The target was a DUF1353 domain-containing protein from Lentisphaerota.

Target sequence: MKIDVHKEDDRGNVYTLLEPLEYMGLTIPAGFESDGASVPRFFWQLVFPPGDSKALHAAFVHDYIYRTHPAGWTRADADKAFRELLIAGGIPARRANLAYYGVRWFGGGSWKEGKK

Starting antibody Fv, with the heavy chain (HC) and light chain (LC) variable domains each numbered sequentially: VH: EVQLVESGGGLVQPGGSLRLSCAASEFISDEQAFSWVRQAPGKGLEWVSVILSESFSLYADSVKGRFTISRDSSKNTLYLQMNSLRAEDTAVYYCARHEPPLYLAYWGQGTLVTVSS VL: DIQMTQPPSPLFASVGDRVTITCRASQSISSYLAWYQQKPGKAPKLLIYKASNLQSGVPSRFSGSGSETEFTLTISSLQPDDFATYYCQQHLTFILTFGQGTKVEIK

Folding the sequences together gives this model.
């Protein structure tokens, strides 16, 4: 996965996808920007520690689904994918579960802000 | 409306064990979260444990390793298994159901546990 | 863990008084704060969640405000039924923490 990183004063680090990302029938287009907004901020230290890229794949997929509501994907599906991608990226299972329950219990607002 | 009824409290000696039950009036699913909260006589509320799913639970440090929260969906019942009980575990124990985002919306009336020689 | 601090009890008041109870968090909890009322021998009852959202069935004389680390429960005109202990609780994390409680007693 090839990405670019820049800082925005109102968003912090913003990651831009340089090539399309395929996941389970989804194609996330090049140019898609991810800032972890679909993950509640108080869980960011758990998932996105500075200089650690292990969660970036999960963040791109989760932000994309939350923002675009792709056909056939529910919020529950996105949250399960988030956990699986965190684990696959090398996040320990206990931390991935905490992050998963974080988005399950606190992610409803971010989901509603997305449109499809 | 959700109704929660705790039972299983009583007098037990230090080092003993006790299992508390919490019966729910509505179906308990694995997507619902429940906590046990206790209150020692004349004291404030203290969170004890939460069950987020059948395979994921968290505990207060004061009870970690001694208490186990569980559920049996076939009986619509939540449990708290308490082992190696100490005098400081004496309290009224409440079960409560969470609503998103994680506040405790529904409470039982509590069951008293007394740990004394 | 996030520590929640309430002022010392009791708080003495008369029927009709405007009563204000404060709660302070040891770190920012955004607006994820709940208020509970408890009467002697009874279970706690939810009044307010997310700092300012009134639970269904709770009288409109109860209101909540604040964010980050400082929160307030207000009873606009104290009624006889309102003499009770009030607990704040952060619901930001899965490790829940309560304030010590503030007991409202008759003056």

All structures and outcomes here were predicted by computer, and none was measured in an assay.

## Variant 1: HC E31Y

Carrying HC E31Y, the binder was predicted to attach to the target less firmly than the starting design. HC E31, in CDR-H1, had only grazed target W105. Tyrosine replaced its negative charge with a bulky ring, but the variant could not be placed reliably on the target, so the cause remained unclear. The starting design stayed as the current lead.

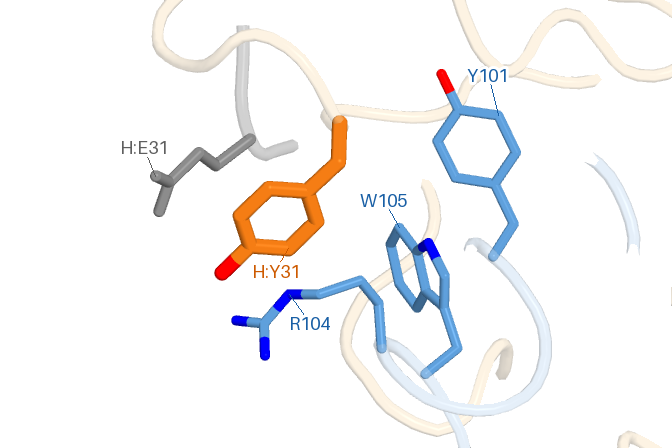
HC E31Y near target Y101, R104 and W105, with the old side chain in gray, the new one in orange and target residues in blue. These views use one predicted model apiece and draw its polar contacts as dashes; the description keeps to bonds found in a majority of the models.

## Variant 2: HC F56Y

HC F56Y, within CDR-H2, had an essentially neutral influence on predicted binding. The phenylalanine had rested against target N97, L98 and Y101, and tyrosine kept N97 and Y101 while losing L98. The position apparently tolerated a hydroxyl on the same ring without profiting from it. The change was not kept.

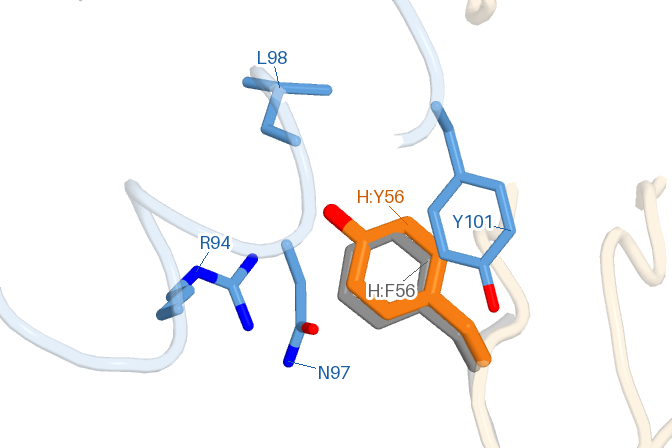
HC F56Y with target R94, N97, L98 and Y101.

## Variant 3: LC F94W

With LC F94W, predicted binding went down. LC F94, in CDR-L3, had nestled among target F43, Y101, G102, W105 and F106. Glycine has no side chain and can leave a hollow between aromatic neighbors, which may have suited a phenyl ring better than the larger indole. No dependable model of the new complex was available to check this, and the phenylalanine stayed.

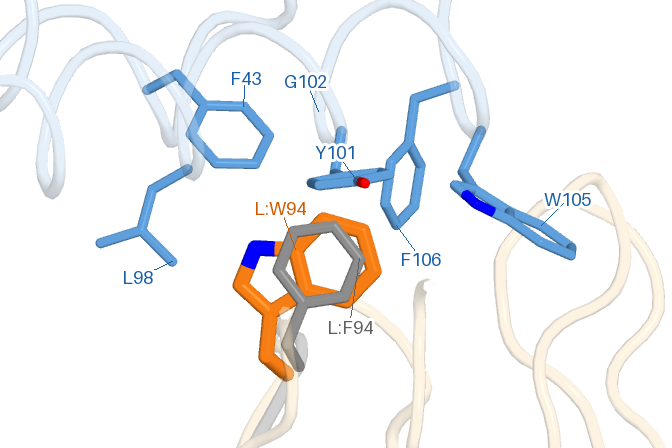
LC F94W among target F43, L98, Y101, G102, W105 and F106.

## Variant 4: HC E99D, LC Y32E and LC L92W

Together, HC E99D, LC Y32E and LC L92W rendered the binder less potent in the prediction. HC E99 in CDR-H3 had brushed target W105, LC Y32 in CDR-L1 had lain against target F42 and F106, and LC L92 in CDR-L3 had touched target F42.

A charge beside two phenylalanines could have been costly, as could the bulk of tryptophan. With an uncertain binding pose and three simultaneous changes, however, none could be singled out. All were dropped.

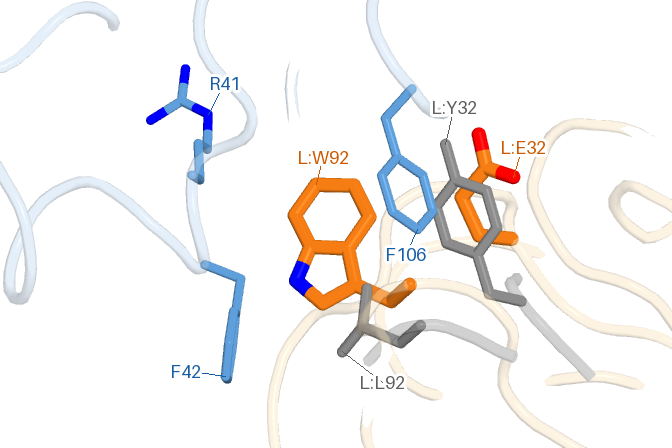
LC L92W and LC Y32E near target R41, F42 and F106.

## Variant 5: LC L92A

As far as predicted binding went, LC L92A was beneficial. Leucine and alanine both contacted target F42, so no new partner explained the gain. A methyl group may have preserved the nonpolar contact while leaving the target's ring more room to settle. This variant became the current lead.

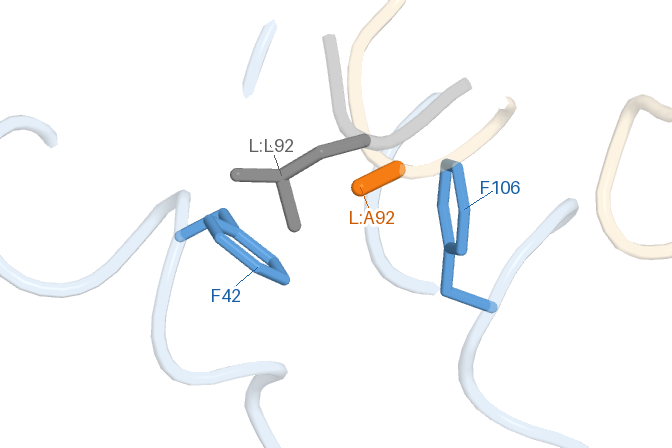
LC L92A beside target F42 and F106.

## Variant 6: HC L102F

When the binder underwent HC L102F, its complex with the target was predicted to form more readily. This CDR-H3 position lay against target W105 and F106 both before and after the change. Phenylalanine offers a broader, flatter face than leucine, which plausibly matched the two aromatic partners better. The variant became the current lead, with LC L92A retained.

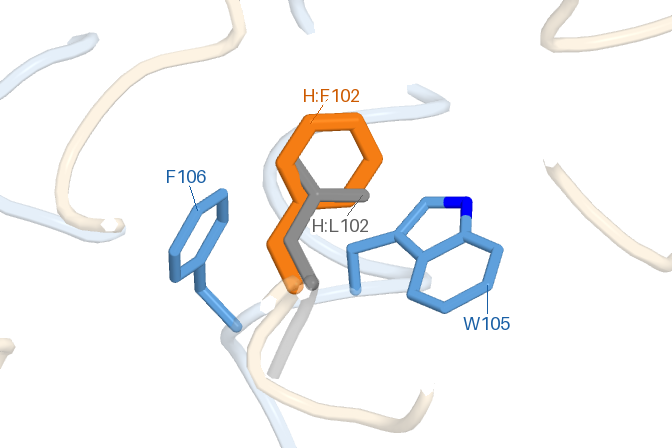
HC L102F against target W105 and F106.

## Variant 7: HC A33S, HC S53N and LC F94I

Carrying HC A33S, HC S53N and LC F94I, the binder was expected to attach far less firmly. HC A33 in CDR-H1 had sat against target W105, HC S53 in CDR-H2 had hydrogen-bonded to target Y101, and LC F94 had occupied the aromatic cluster around target G102.

The changes added polarity to a nonpolar contact, lengthened a hydrogen-bonding side chain and removed a well-connected ring. Any of these might have mattered, and the complex was too uncertain to distinguish them. The current lead was unchanged.

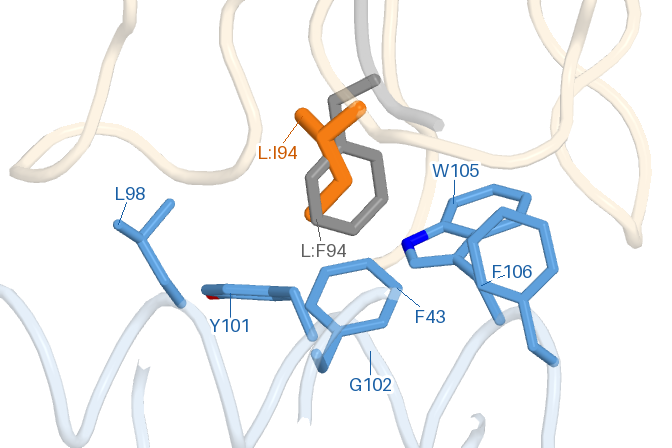
LC F94I among target F43, L98, Y101, G102, W105 and F106.

## Variant 8: HC S57A

HC S57A, within CDR-H2, neither favored nor disfavored modelled binding appreciably. Serine had made no consistent contact with the target, and alanine only skimmed target R94. Removing a hydroxyl at the edge of the interface seemed to matter little, and the change was not adopted at this step.

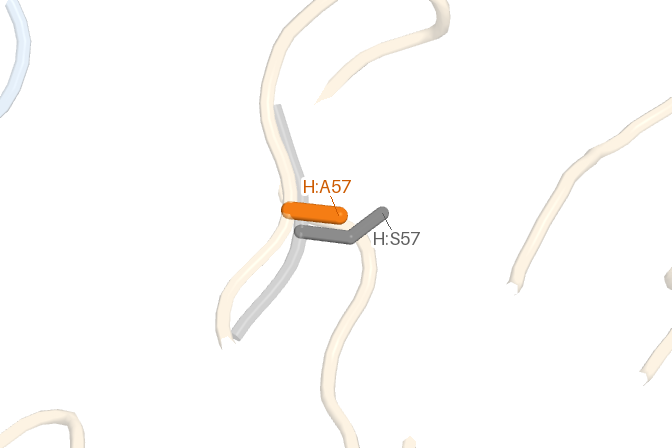
HC S57A, with no target residue close enough to be drawn.

## Variant 9: LC F94W

With LC F94W, now tested alongside LC L92A and HC L102F, predicted binding again went down. This time the complex could be modelled, and tryptophan reached the same partners as phenylalanine: target F43, Y101, G102, W105 and F106. The contacts alone therefore did not explain the loss. Two setbacks in different backgrounds suggested that the larger ring fitted this space less comfortably, and LC F94 was retained.

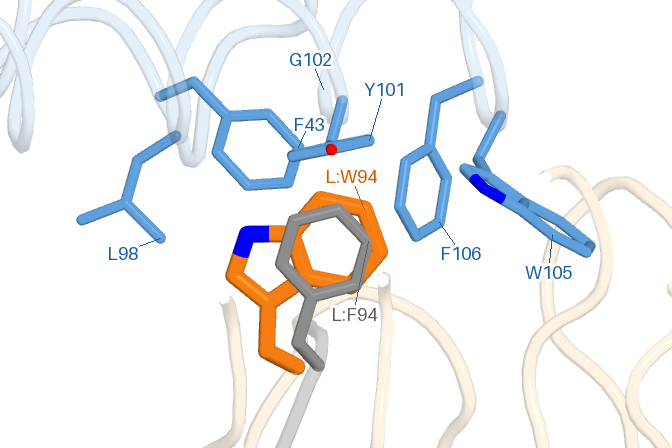
LC F94W surrounded by target F43, L98, Y101, G102, W105 and F106.

## Variant 10: HC A33M, HC E99L and HC P101M

The combination of HC A33M, HC E99L and HC P101M rendered the binder much less potent at binding in the model. HC A33 had been in contact with target W105, HC E99 had scarcely reached it, and HC P101 in CDR-H3 had pressed against target F106.

No trustworthy pose emerged. Methionine may have crowded the space that alanine occupied, or losing proline may have loosened the loop. Adding hydrophobic side chains was evidently not enough, even opposite an aromatic surface, and the set was discarded.

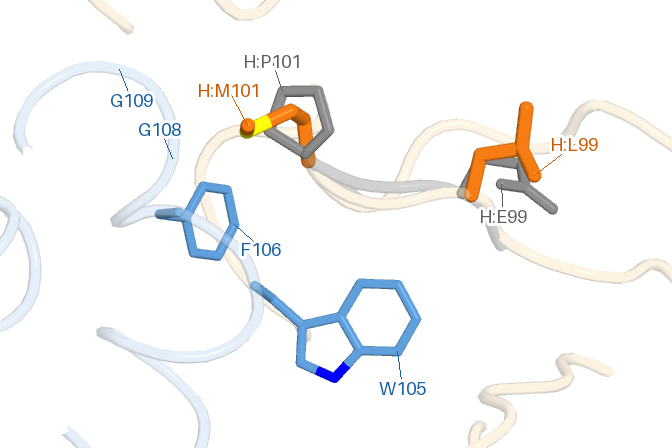
HC P101M and HC E99L laid onto the earlier design's pose, near target W105, F106, G108 and G109.

## Variant 11: HC F56W

For predicted binding, HC F56W was strongly detrimental. Tryptophan kept the phenylalanine's contacts with target N97 and Y101, gained target R94 and lost target L98. Elsewhere, LC S30 and LC Y32 both lost contact with target F42.

Tyrosine had also given up target L98 without a penalty, so that loss was an unlikely explanation by itself. More plausibly, the larger ring shifted how the whole binder sat on the target. HC F56 stayed.

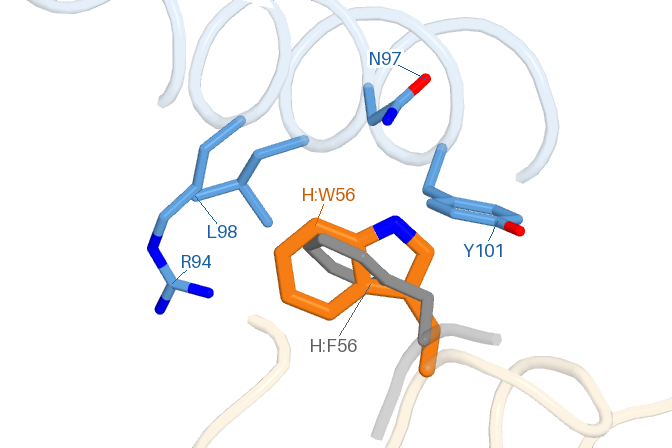
HC F56W with target R94, N97, L98 and Y101.

## Variant 12: HC L52F, HC S57A and LC I95V

When the binder underwent HC L52F, HC S57A and LC I95V, the complex was computed to form more readily. In CDR-H2, HC L52 had touched only target Y101, whereas phenylalanine spanned target Y101 and W105. HC A57 again skimmed target R94, and neither residue at LC 95 in CDR-L3 made a lasting target contact. The hydrogen bond from HC S53 to target Y101 disappeared, as did the contact between LC F94 and target W105.

The new aromatic bridge was a plausible source of the gain, since HC S57A alone had been neutral, but HC L52F was not tested by itself. All three changes entered the current lead.

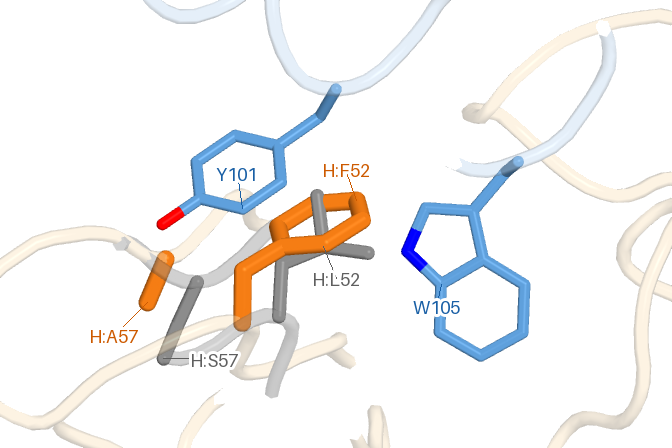
HC L52F and HC S57A, shown with target Y101 and W105.

## Variant 13: HC F52W, HC F56L and HC F102Y

Carrying HC F52W, HC F56L and HC F102Y, the binder was predicted to hold the target much less firmly. Each position kept its target partners: Y101 and W105 for HC 52; R94, N97, L98 and Y101 for HC 56; and W105 and F106 for HC 102. LC Y32, however, lost contact with target F42.

That distant loss echoed HC F56W and hinted at altered seating, although it could not be traced to one change. The current lead kept all three phenylalanines.

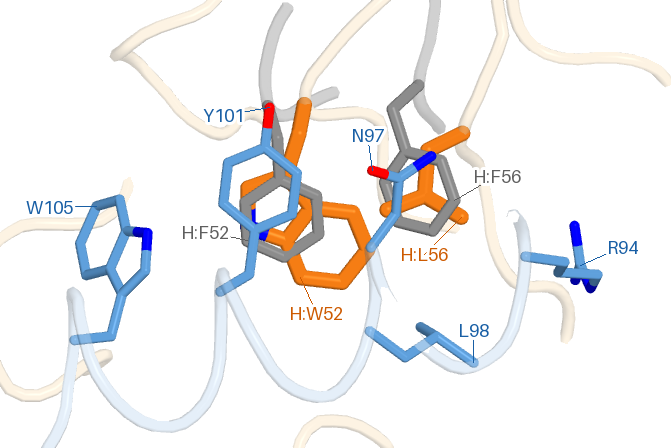
HC F56L and HC F52W near target R94, N97, L98, Y101 and W105.

## Variant 14: HC F52L, HC F102L and LC L96S

HC F52L, HC F102L and LC L96S together strongly disfavored predicted binding. Leucine at HC 52 kept target Y101 but lost target W105, while leucine at HC 102 still touched target W105 and F106. LC 96, in CDR-L3, had no consistent target contact in either form. The HC S53 hydrogen bond to target Y101 and the LC F94 contact with target W105 returned, but HC L58 lost target L98.

The restored contacts did not compensate. The result agreed with the earlier gain from HC L102F, though the change at HC 52 or a loss of internal packing at LC 96 could also have contributed. The variant was set aside.

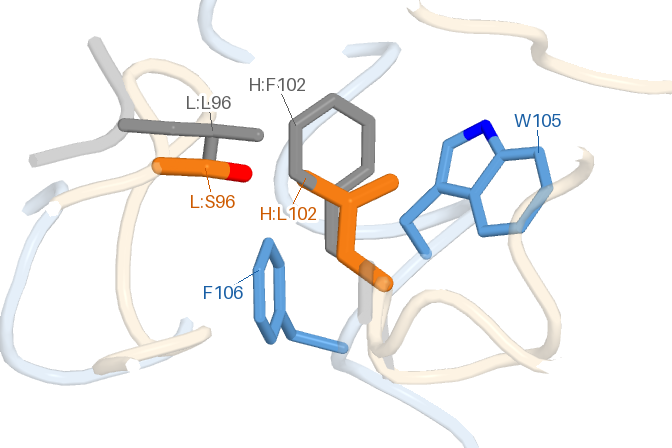
HC F102L and LC L96S, shown with target W105 and F106.

## Variant 15: HC E31K, HC F52T and LC A92P

With HC E31K, HC F52T and LC A92P, predicted binding fell sharply. In the current lead, HC E31 formed a salt bridge with target R104, HC F52 spanned target Y101 and W105, and LC A92 touched target F42.

Lysine could have repelled the arginine, threonine offered much less surface than a ring, and proline could have distorted CDR-L3. Without a reliable complex, these remained possibilities, and none of the changes was kept.

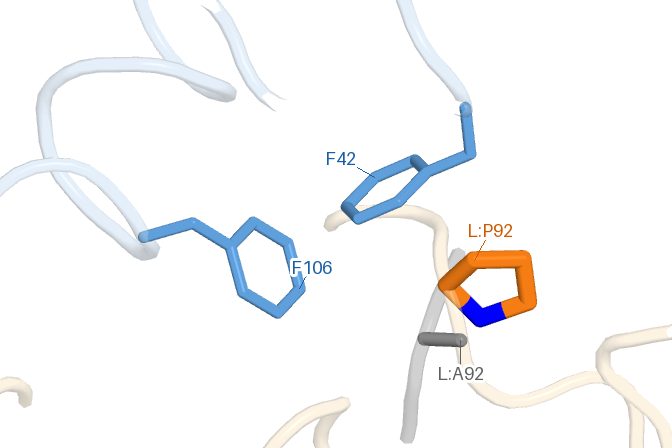
LC A92P beside target F42 and F106.

## The final design

Variant 12 was the best overall, carrying HC L52F, HC S57A, HC L102F, LC L92A and LC I95V. It was predicted to bind far better than the starting design, with moderate confidence in the modelled interface.

Final sequence: VH: EVQLVESGGGLVQPGGSLRLSCAASEFISDEQAFSWVRQAPGKGLEWVSVIFSESFALYADSVKGRFTISRDSSKNTLYLQMNSLRAEDTAVYYCARHEPPFYLAYWGQGTLVTVSS VL: DIQMTQPPSPLFASVGDRVTITCRASQSISSYLAWYQQKPGKAPKLLIYKASNLQSGVPSRFSGSGSETEFTLTISSLQPDDFATYYCQQHATFVLTFGQGTKVEIK

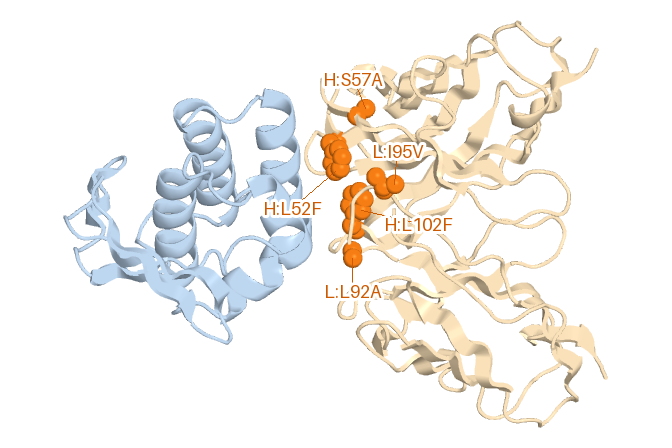
The whole final complex, with the target in pale blue, the binder in pale orange and the side chains that differ from the start as orange spheres.

## What the predictions favored

The target offered a largely helical, aromatic surface built from F42, F43, Y101, W105 and F106. The predictions favored meeting it with phenylalanines: LC F94 over target G102 and its neighbors, HC F102 against target W105 and F106, and, less certainly, HC F52 across target Y101 and W105. HC 56, beside target N97 and Y101, accepted phenylalanine or tyrosine.

At target F42, alanine was preferred to leucine at LC 92, with LC S30 and LC Y32 completing the contact. HC A33, H98 and P100 lined target W105, HC P101 met target F106, HC L58 met target L98, and HC E31 paired with target R104. The best design retained these supporting residues, though their individual value was mostly untested.

The clearest thing to avoid was tryptophan at LC 94 or HC 56. Charge beside target F42, positive charge facing target R104 and bulk at HC 33 also looked unfavorable, but appeared only in combinations. Overall, the predictions favored nonpolar side chains sized to the available space over the largest ring that could reach the target.